# Designing a minibinder against YbgC

The target was the acyl-CoA thioester hydrolase YbgC from Alphaproteobacteria.

Target sequence: MDGTFHDKIHRLELRVYYEDTDFSGVVYHANYLKFAERGRSGFLRLAGVVHSDLLAQTPPLAFVVRAMKIDFVAPARIDDVLEVDTIFTTARGPRLTAVQTIRCARRLLWSAEIDAACIDLDGKPRRMPADTAEKMASWLVEQPPDFTKLQTSEGK

Starting binder sequence: GKEEEELYRFTLEIEFEKISPKGIKAKVKLTAAIIDEKLVLEVIDAFKELQKKYEKLGFIANNNKKLKEIVEKAEKYAKKGEFEKALKELSN

In silico complex, binder last:
């Protein structure tokens, strides 16, 4: 449900359904953003960082994407099984940064650099809770290798 | 083929410089070998997807009129083939 870890790389597997695609069975570009968000949220949950706990803070807090740099490499199609891989690179102060890929059958389809910020409900940047940063600290890879070239099927 | 996959490939950069109940200020940059109406409309859809989270969290009022006008104007430019104007509209 929330994916799995291999070392510090989180993987979420998901199947493409017709609801994700246009009439020809090709995934809408916007839906990769949904798949990526599910990967980041699964990572965070397994690390002990739960969105609803952040919203319960005083003031209430949320992580929102402030910037993305996205490469759309090749299309995903109906019935494909996608592997959403996530590495977090920074988790300090208000900043939470990640790199992500989406692959099908070891072929790279999509990649992104994610720059997220911890904010209050007025949109003001806030330091994430100290326990949030602490929970993430052991998972960080500050200088990841070129994630787009990593072999994600090493468990074979 | 492989040449067709390379032409499919594009890069999208989105940065939200300001988020408030009254609106979003963003920068949008699209880099592609071929820019056409379909691609620009899908970029607009990706922008809409990213902003939906802000609406759900209450940062932007549901059915924000200014944001709807930005998206509608960008779509209108895209349908006219005015792709640079469409992308620039999203960066307002």
């Amino acid at each position: 449900m929330d994916g799995t870890f291999h070392d510090k790389i989180h993987r979420l597997e998901l199947r493409v359904y017709y609801e994700d695609t246009d009439f020809s069975g090709v995934v809408y570009h916007a839906n990769y953003l949904k798949f990526a968000e599910r990967g980041r949220s699964g990572f965070l949950r397994l690390a002990g960082v739960v969105h609803s706990d952040l919203l319960a803070q005083t003031p209430p807090l949320a992580f929102v994407v402030r910037a993305m740099k996205i490469d759309f490499v090749a299309p995903a199609r109906i019935d494909d099984v996608l592997e959403v891989d996530t590495i977090f690179t920074t988790a300090r102060g208000p900043r939470l940064t990640a790199v992500q890929t989406i692959r099908c059958a070891r072929r790279l389809l999509w990649s992104a650099e994610i720059d997220a910020a911890c904010i209050d409900l007025d949109g003001k940047p806030r330091r994430m809770p100290a326990d949030t940063a602490e929970k993430m600290a052991s998972w960080l890879v500050e200088q990841p290798p070129d994630f787009t070239k990593l072999q994600t099927s090493e468990g074979k | 083929g492989k040449e067709e996959e390379e032409l499919y490939r594009f890069t999208l950069e989105i940065e939200f410089e300001k988020i408030s109940p009254k609106g979003i200020k963003a920068k949008v940059k699209l880099t592609a070998a071929i820019i056409d109406e379909k691609l620009v409309l899908e970029v607009i859809d990706a922008f809409k997807e990213l902003q939906k989270k802000y609406e759900k969290l209450g940062f932007i009022a549901n059915n924000n009129k200014k944001l709807k006008e930005i998206v509608e104007k960008a779509e209108k430019y895209a349908k006219k083939g005015e792709f640079e104007k469409a992308l620039k509209e999203l960066s307002n």

Every structure and outcome here was predicted by computation, and none was tested experimentally.

## L12M/E15Q

We began with L12M/E15Q, which gave a looser predicted binder than the starting design. Both positions lay on the binder's first strand, which paired with a target strand. Methionine kept leucine's backbone hydrogen bond to target I70 and its contact with F72, but glutamine lost the salt bridge to target R66. That loss may have mattered, though neither swap was tested alone. The start remained our working design.

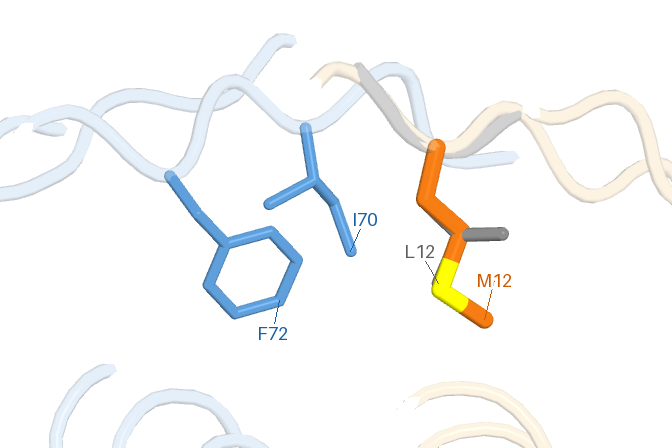
L12M beside target I70 and F72, with the old side chain gray, the new one orange and target residues blue. Here and below, any dashes link polar atoms that lie close in one sampled model; the text counts only contacts that most of the models share.

## F10I/L12M/I19T

According to the prediction, F10I/L12M/I19T made the binder worse at holding the target. Positions 10 and 12 kept their backbone pairing, and isoleucine still touched target H29 and F72. Farther along the strand, threonine lost I19's faint contact with target D122 and G123, while binder F59 slipped off target L121. These modest changes singled out no culprit, and the mutant was dropped.

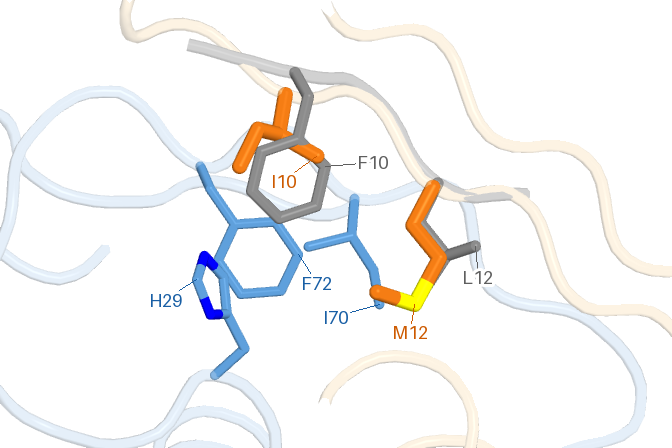
F10I and L12M with target H29, I70 and F72.

## L57K

In the model, L57K rendered the binder about as sticky toward the target as before. This loop leucine had rested against target L55, whereas lysine only grazed L55 and L121. Nearby, binder F59 picked up target L55 and L61, perhaps compensating. The working design kept its leucine.

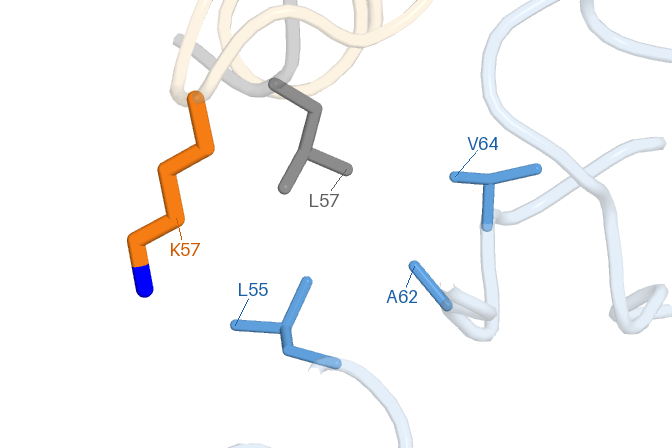
L57K with target L55, A62 and V64.

## L12D/L50T/F59L

The L12D/L50T/F59L mutant was predicted to bind far less tightly than the working design. It had no reliable placement on the target, so we knew only the old contacts: binder L12 against target F72, L50 against target L33 and M68, and F59 against target I119, D120 and L121. Putting charged and polar groups into hydrophobic contacts was a plausible cause. None of the swaps was kept.

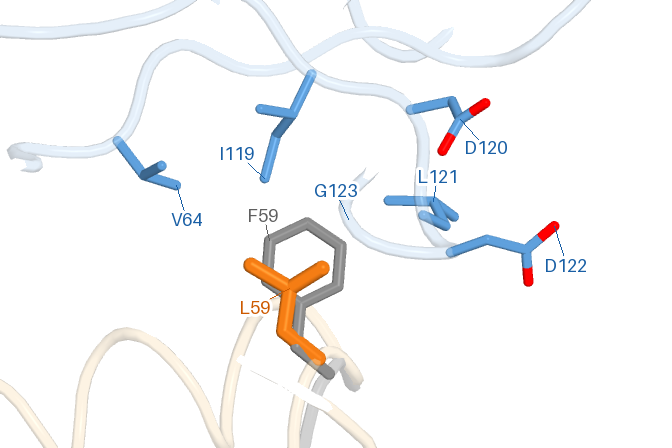
F59L with target V64 and I119 through G123.

## R9E/E49R

Next came the charge reversals R9E/E49R, and the result was a looser predicted binder. Position 9 lost its salt bridge to target D71. On the binder's second helix, position 49 left target L33 and K34 to touch A30 and hydrogen-bond with N31. Each swap put a like charge near a former partner, D71 or K34, which may explain the decline. Both were discarded.

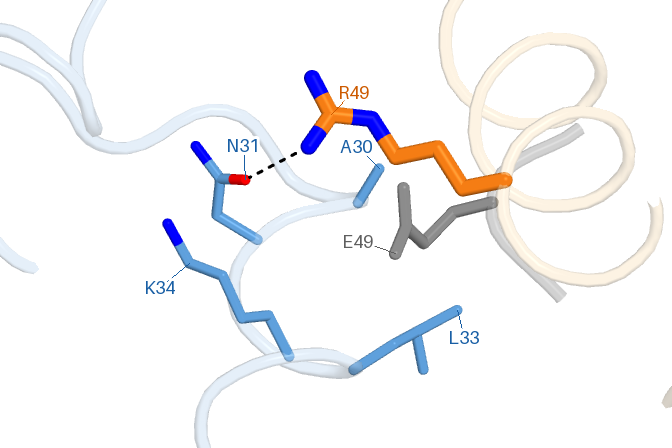
E49R with target A30, N31, L33 and K34.

## E15R/Y54F

By the prediction, E15R/Y54F made the binder better at holding the target. The contacts did not readily explain why. Arginine replaced a salt bridge to target R66 with a close like charge, and phenylalanine stayed against target V64 but lost tyrosine's hydrogen bond to the V65 backbone. Elsewhere, binder F16 gained contact with target R66, and binder P21 with target D122, possibly outweighing those costs. The pair entered the working design.

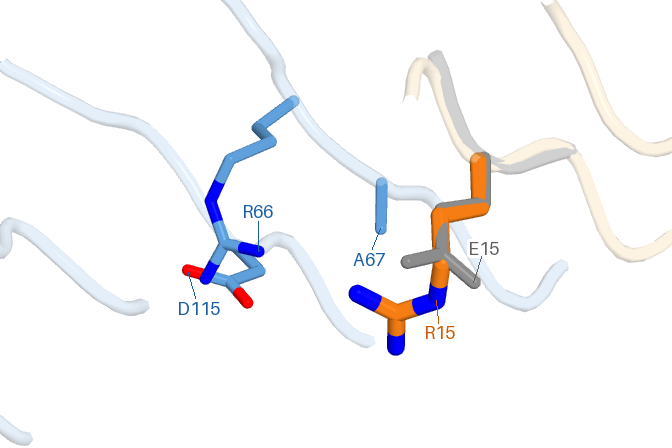
E15R with target R66, A67 and D115.

## L12P/K53M

As modelled, L12P/K53M left the binder far less sticky toward the target. Position 12 still showed a backbone hydrogen bond to target I70, but proline has no amide hydrogen and fits poorly within a paired strand, making it the likelier suspect. Methionine gave up K53's hydrogen bond to the target F63 backbone and only brushed E37 and V64. The working design stood.

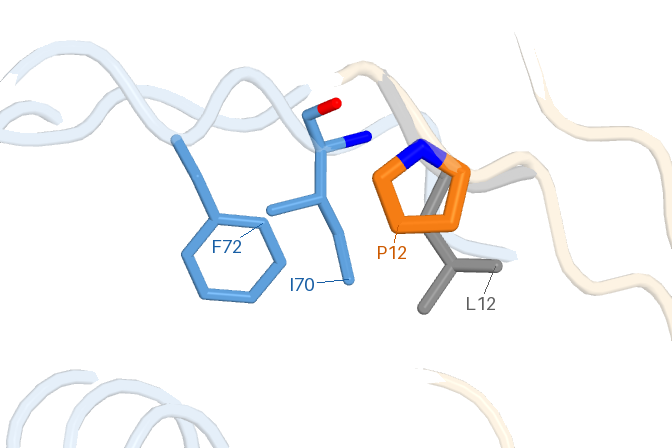
L12P with target I70 and F72.

## E42Q

The E42Q mutant was expected to bind about as tightly as the working design. From the second helix, glutamine still lay against target H29 and hydrogen-bonded to it, adding a bond to its backbone. The negative charge therefore seemed dispensable, but with nothing gained, E42 stayed.

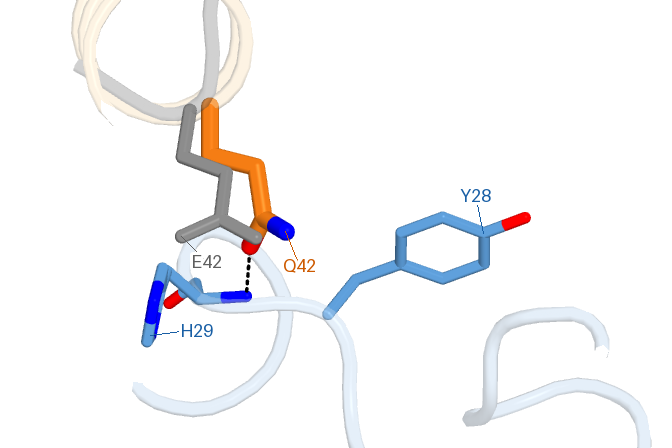
E42Q with target Y28 and H29.

## R9F

When R9F was evaluated, predicted binding came out roughly level with the working design. This residue, just before the binder's first strand, lost its salt bridge to target D71 and its contact with V73. Backbone hydrogen bonds appeared from binder F9 to target F72 and from binder Y8 to target V73, so longer strand pairing may have offset the loss. The swap was not retained.

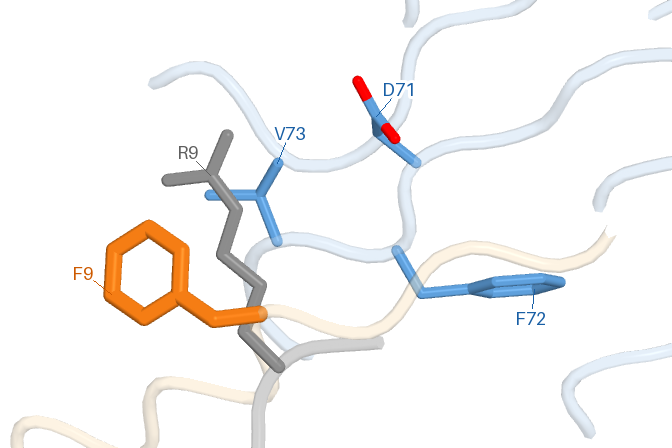
R9F with target D71, F72 and V73.

## R15W/I19N/E49D

The prediction had R15W/I19N/E49D making the binder much worse at holding the target. Tryptophan kept position 15 against target A67, but asparagine lost I19's contact with target G123. Aspartate, shorter than glutamate, no longer reached target L33 and K34 and only skimmed A30. Lost packing at separate sites probably outweighed a new salt bridge from binder K53 to target E37. The mutant was set aside.

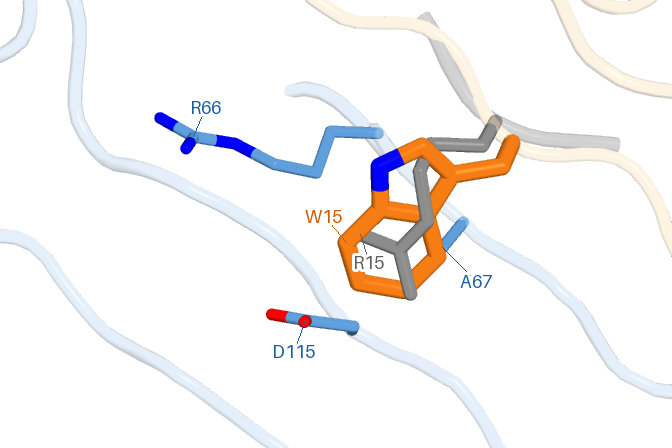
R15W with target R66, A67 and D115.

## F59N

In the model, F59N rendered the binder stickier toward the target. Phenylalanine, on the third helix, had leaned against target I119 and the loop from L121 to G123. Asparagine instead made a backbone-to-backbone hydrogen bond with L121 and a hydrogen bond to D122. Because this swap came alone, it earned the credit, suggesting that the loop preferred a small polar partner to an aromatic ring. N59 joined the working design.

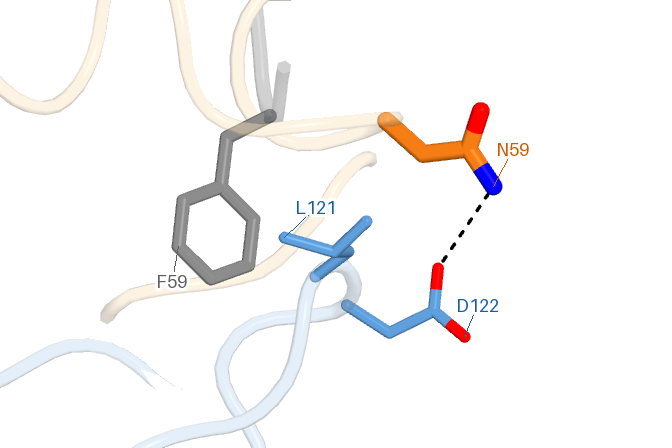
F59N with target L121 and D122, the old binder laid onto the new pose.

## E13P/I14M/L39P

The E13P/I14M/L39P mutant was computed to bind far less tightly than the working design, and no dependable complex emerged. Binder E13 had touched target K69, and binder I14 had paired with the backbone of target M68, while L39 had no consistent partner. Prolines in both the pairing strand and the second helix could well have disrupted the binder's own structure. Nothing was carried forward.

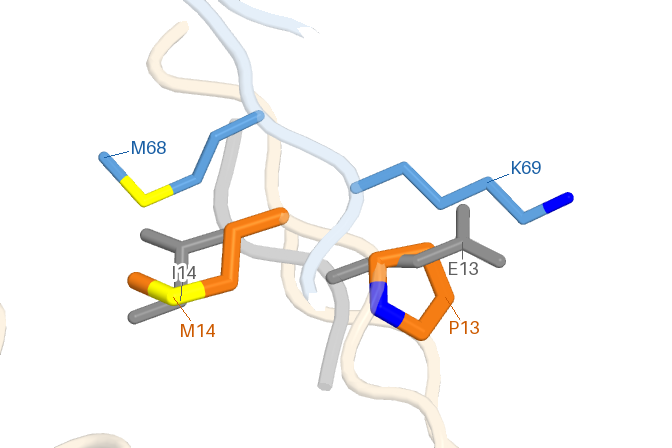
I14M and E13P with target M68 and K69.

## I19H

Then it was the turn of I19H, which produced a far looser predicted binder. Isoleucine had only lightly touched target V64, I119, D122 and G123, and histidine made no lasting contact. Yet binder N59 also lost its hydrogen bonds to target L121 and D122. The inference was that I19 helped seat the binder against this loop, contributing more than its light contacts suggested. Isoleucine stayed.

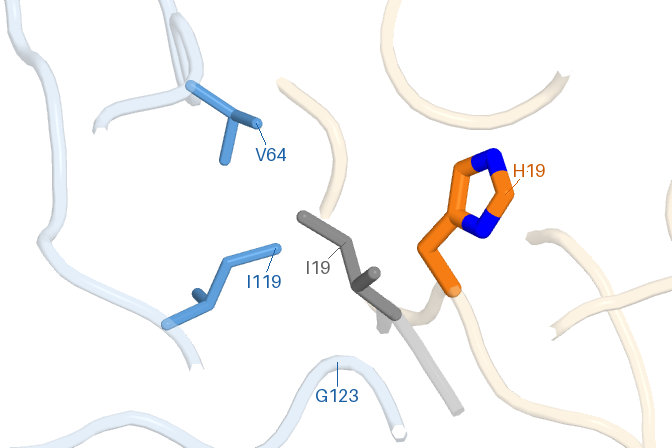
I19H with target V64, I119 and G123.

## K53M/N59F

According to the calculation, K53M/N59F weakened the binder's hold on the target. Methionine exchanged the hydrogen bond to the target F63 backbone for contact with V64. Phenylalanine returned to target I119 and the adjoining loop, giving up the hydrogen bonds to L121 and D122. Since F59N alone had helped, its reversal was the simplest explanation. The working design was unchanged.

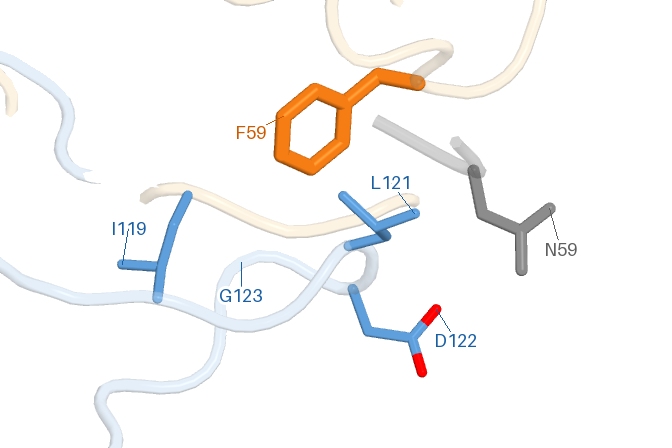
N59F with target I119, L121, D122 and G123, the old binder laid onto the new pose.

## R15E/F54Y/E82N

As computed, R15E/F54Y/E82N made the binder much less sticky toward the target. Glutamate regained the salt bridge to target R66 but lost one that R15 had by then formed with target D115. Tyrosine again bonded to the target V65 backbone, and loop position 82 had no steady partner either way. Restoring attractive-looking polar contacts was evidently not enough, and the mutant was rejected.

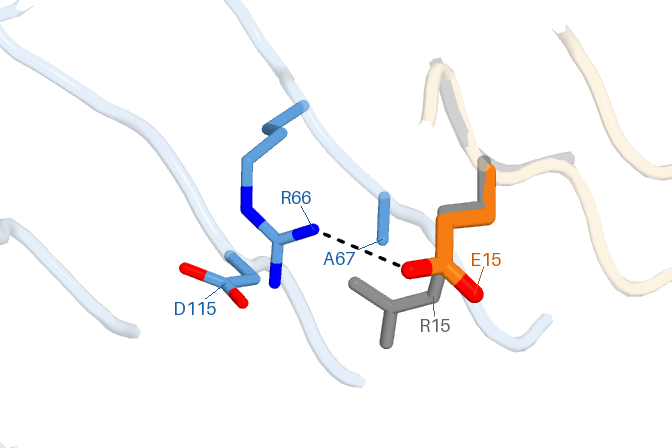
R15E with target R66, A67 and D115.

## R15E/D36I/E42S

The R15E/D36I/E42S mutant had about the same predicted affinity as the working design. Position 15 again traded target D115 for R66, loop position 36 made no regular contact, and serine still hydrogen-bonded to target H29. R15E was thus tolerable here, which pointed toward F54Y or E82N in the previous mutant, unless its new companions compensated. We kept the working design.

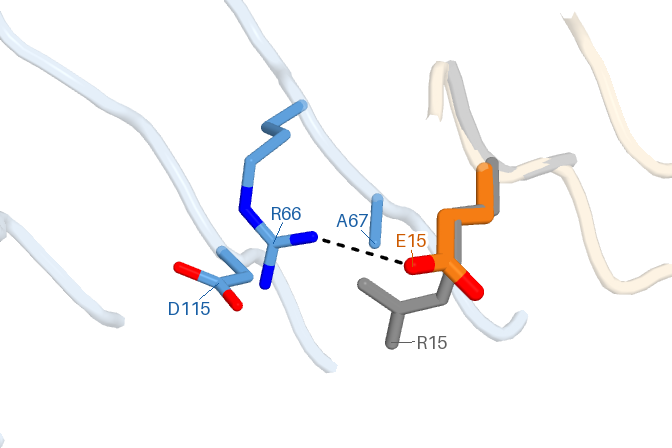
R15E in this mutant, beside target R66, A67 and D115.

## F10S/A46L/K53M

With F10S/A46L/K53M, the result was a tighter predicted binder than the working design. Serine kept the backbone bond to target F72 but lost the ring's contacts with H29 and F72. From the second helix, leucine reached those same residues while keeping alanine's contacts with target A30 and L33, apparently filling the vacated space. Methionine settled against target V64 and V65 in place of lysine's bond to F63. No swap could be credited separately, and all were adopted.

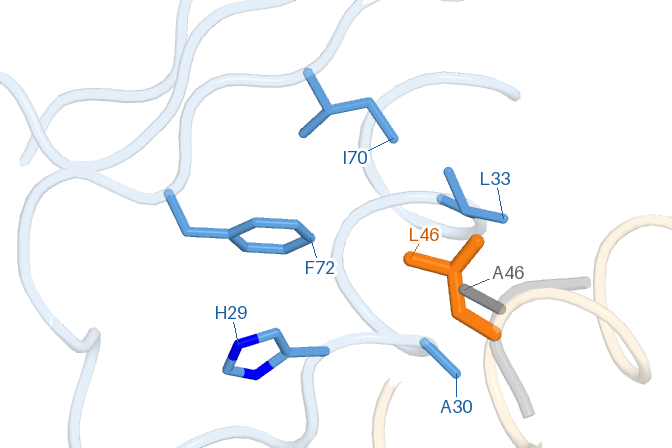
A46L with target H29, A30, L33, I70 and F72.

## F10S/E15R/A46L/K53M/Y54F/F59N

Together, these swaps gave the best design overall, predicted to bind far better than the start through a confidently modelled interface.

Final binder sequence: GKEEEELYRSTLEIRFEKISPKGIKAKVKLTAAIIDEKLVLEVIDLFKELQKMFEKLGNIANNNKKLKEIVEKAEKYAKKGEFEKALKELSN

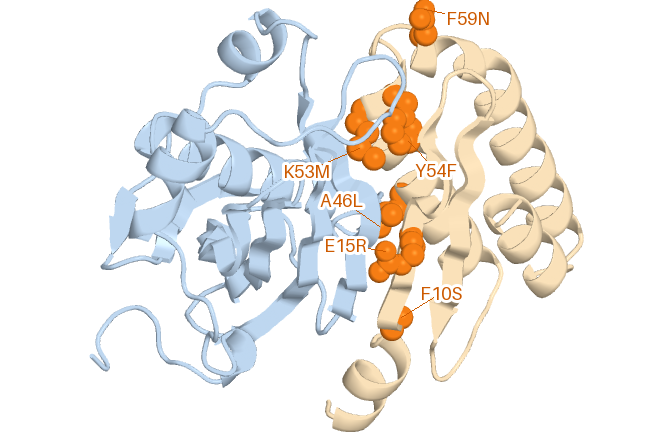
The final complex, with the target pale blue, the binder pale orange and side chains that differ from the start as orange spheres.

So what did this target want? First, the predictions favored an intact binder strand, with positions 10, 12, 14 and 16 pairing through their backbones with target F72, I70, M68 and R66. Leucine served at 12, and serine sufficed at 10 when accompanied by L46 and M53.

Second, they favored a largely hydrophobic helix face: binder L46, L50, M53 and F54 covering the target from H29, L33 and F72 across to M68, V65 and V64. Beside it, binder position 42 accepted several hydrogen-bonding partners for target H29, and glutamate at 49 reached target L33 and K34.

Third, they favored asparagine at binder position 59, bonded to target L121 and D122, with isoleucine at 19 apparently supporting it.

Individual salt bridges from binder positions 9 and 15 were poor guides to predicted affinity. The clearest thing to avoid was histidine at 19. Mutants with other polar residues there, prolines in the strand or second helix, polar replacements for L12 and L50, or replacements for E49 were also disfavored, although those swaps were only seen in combination.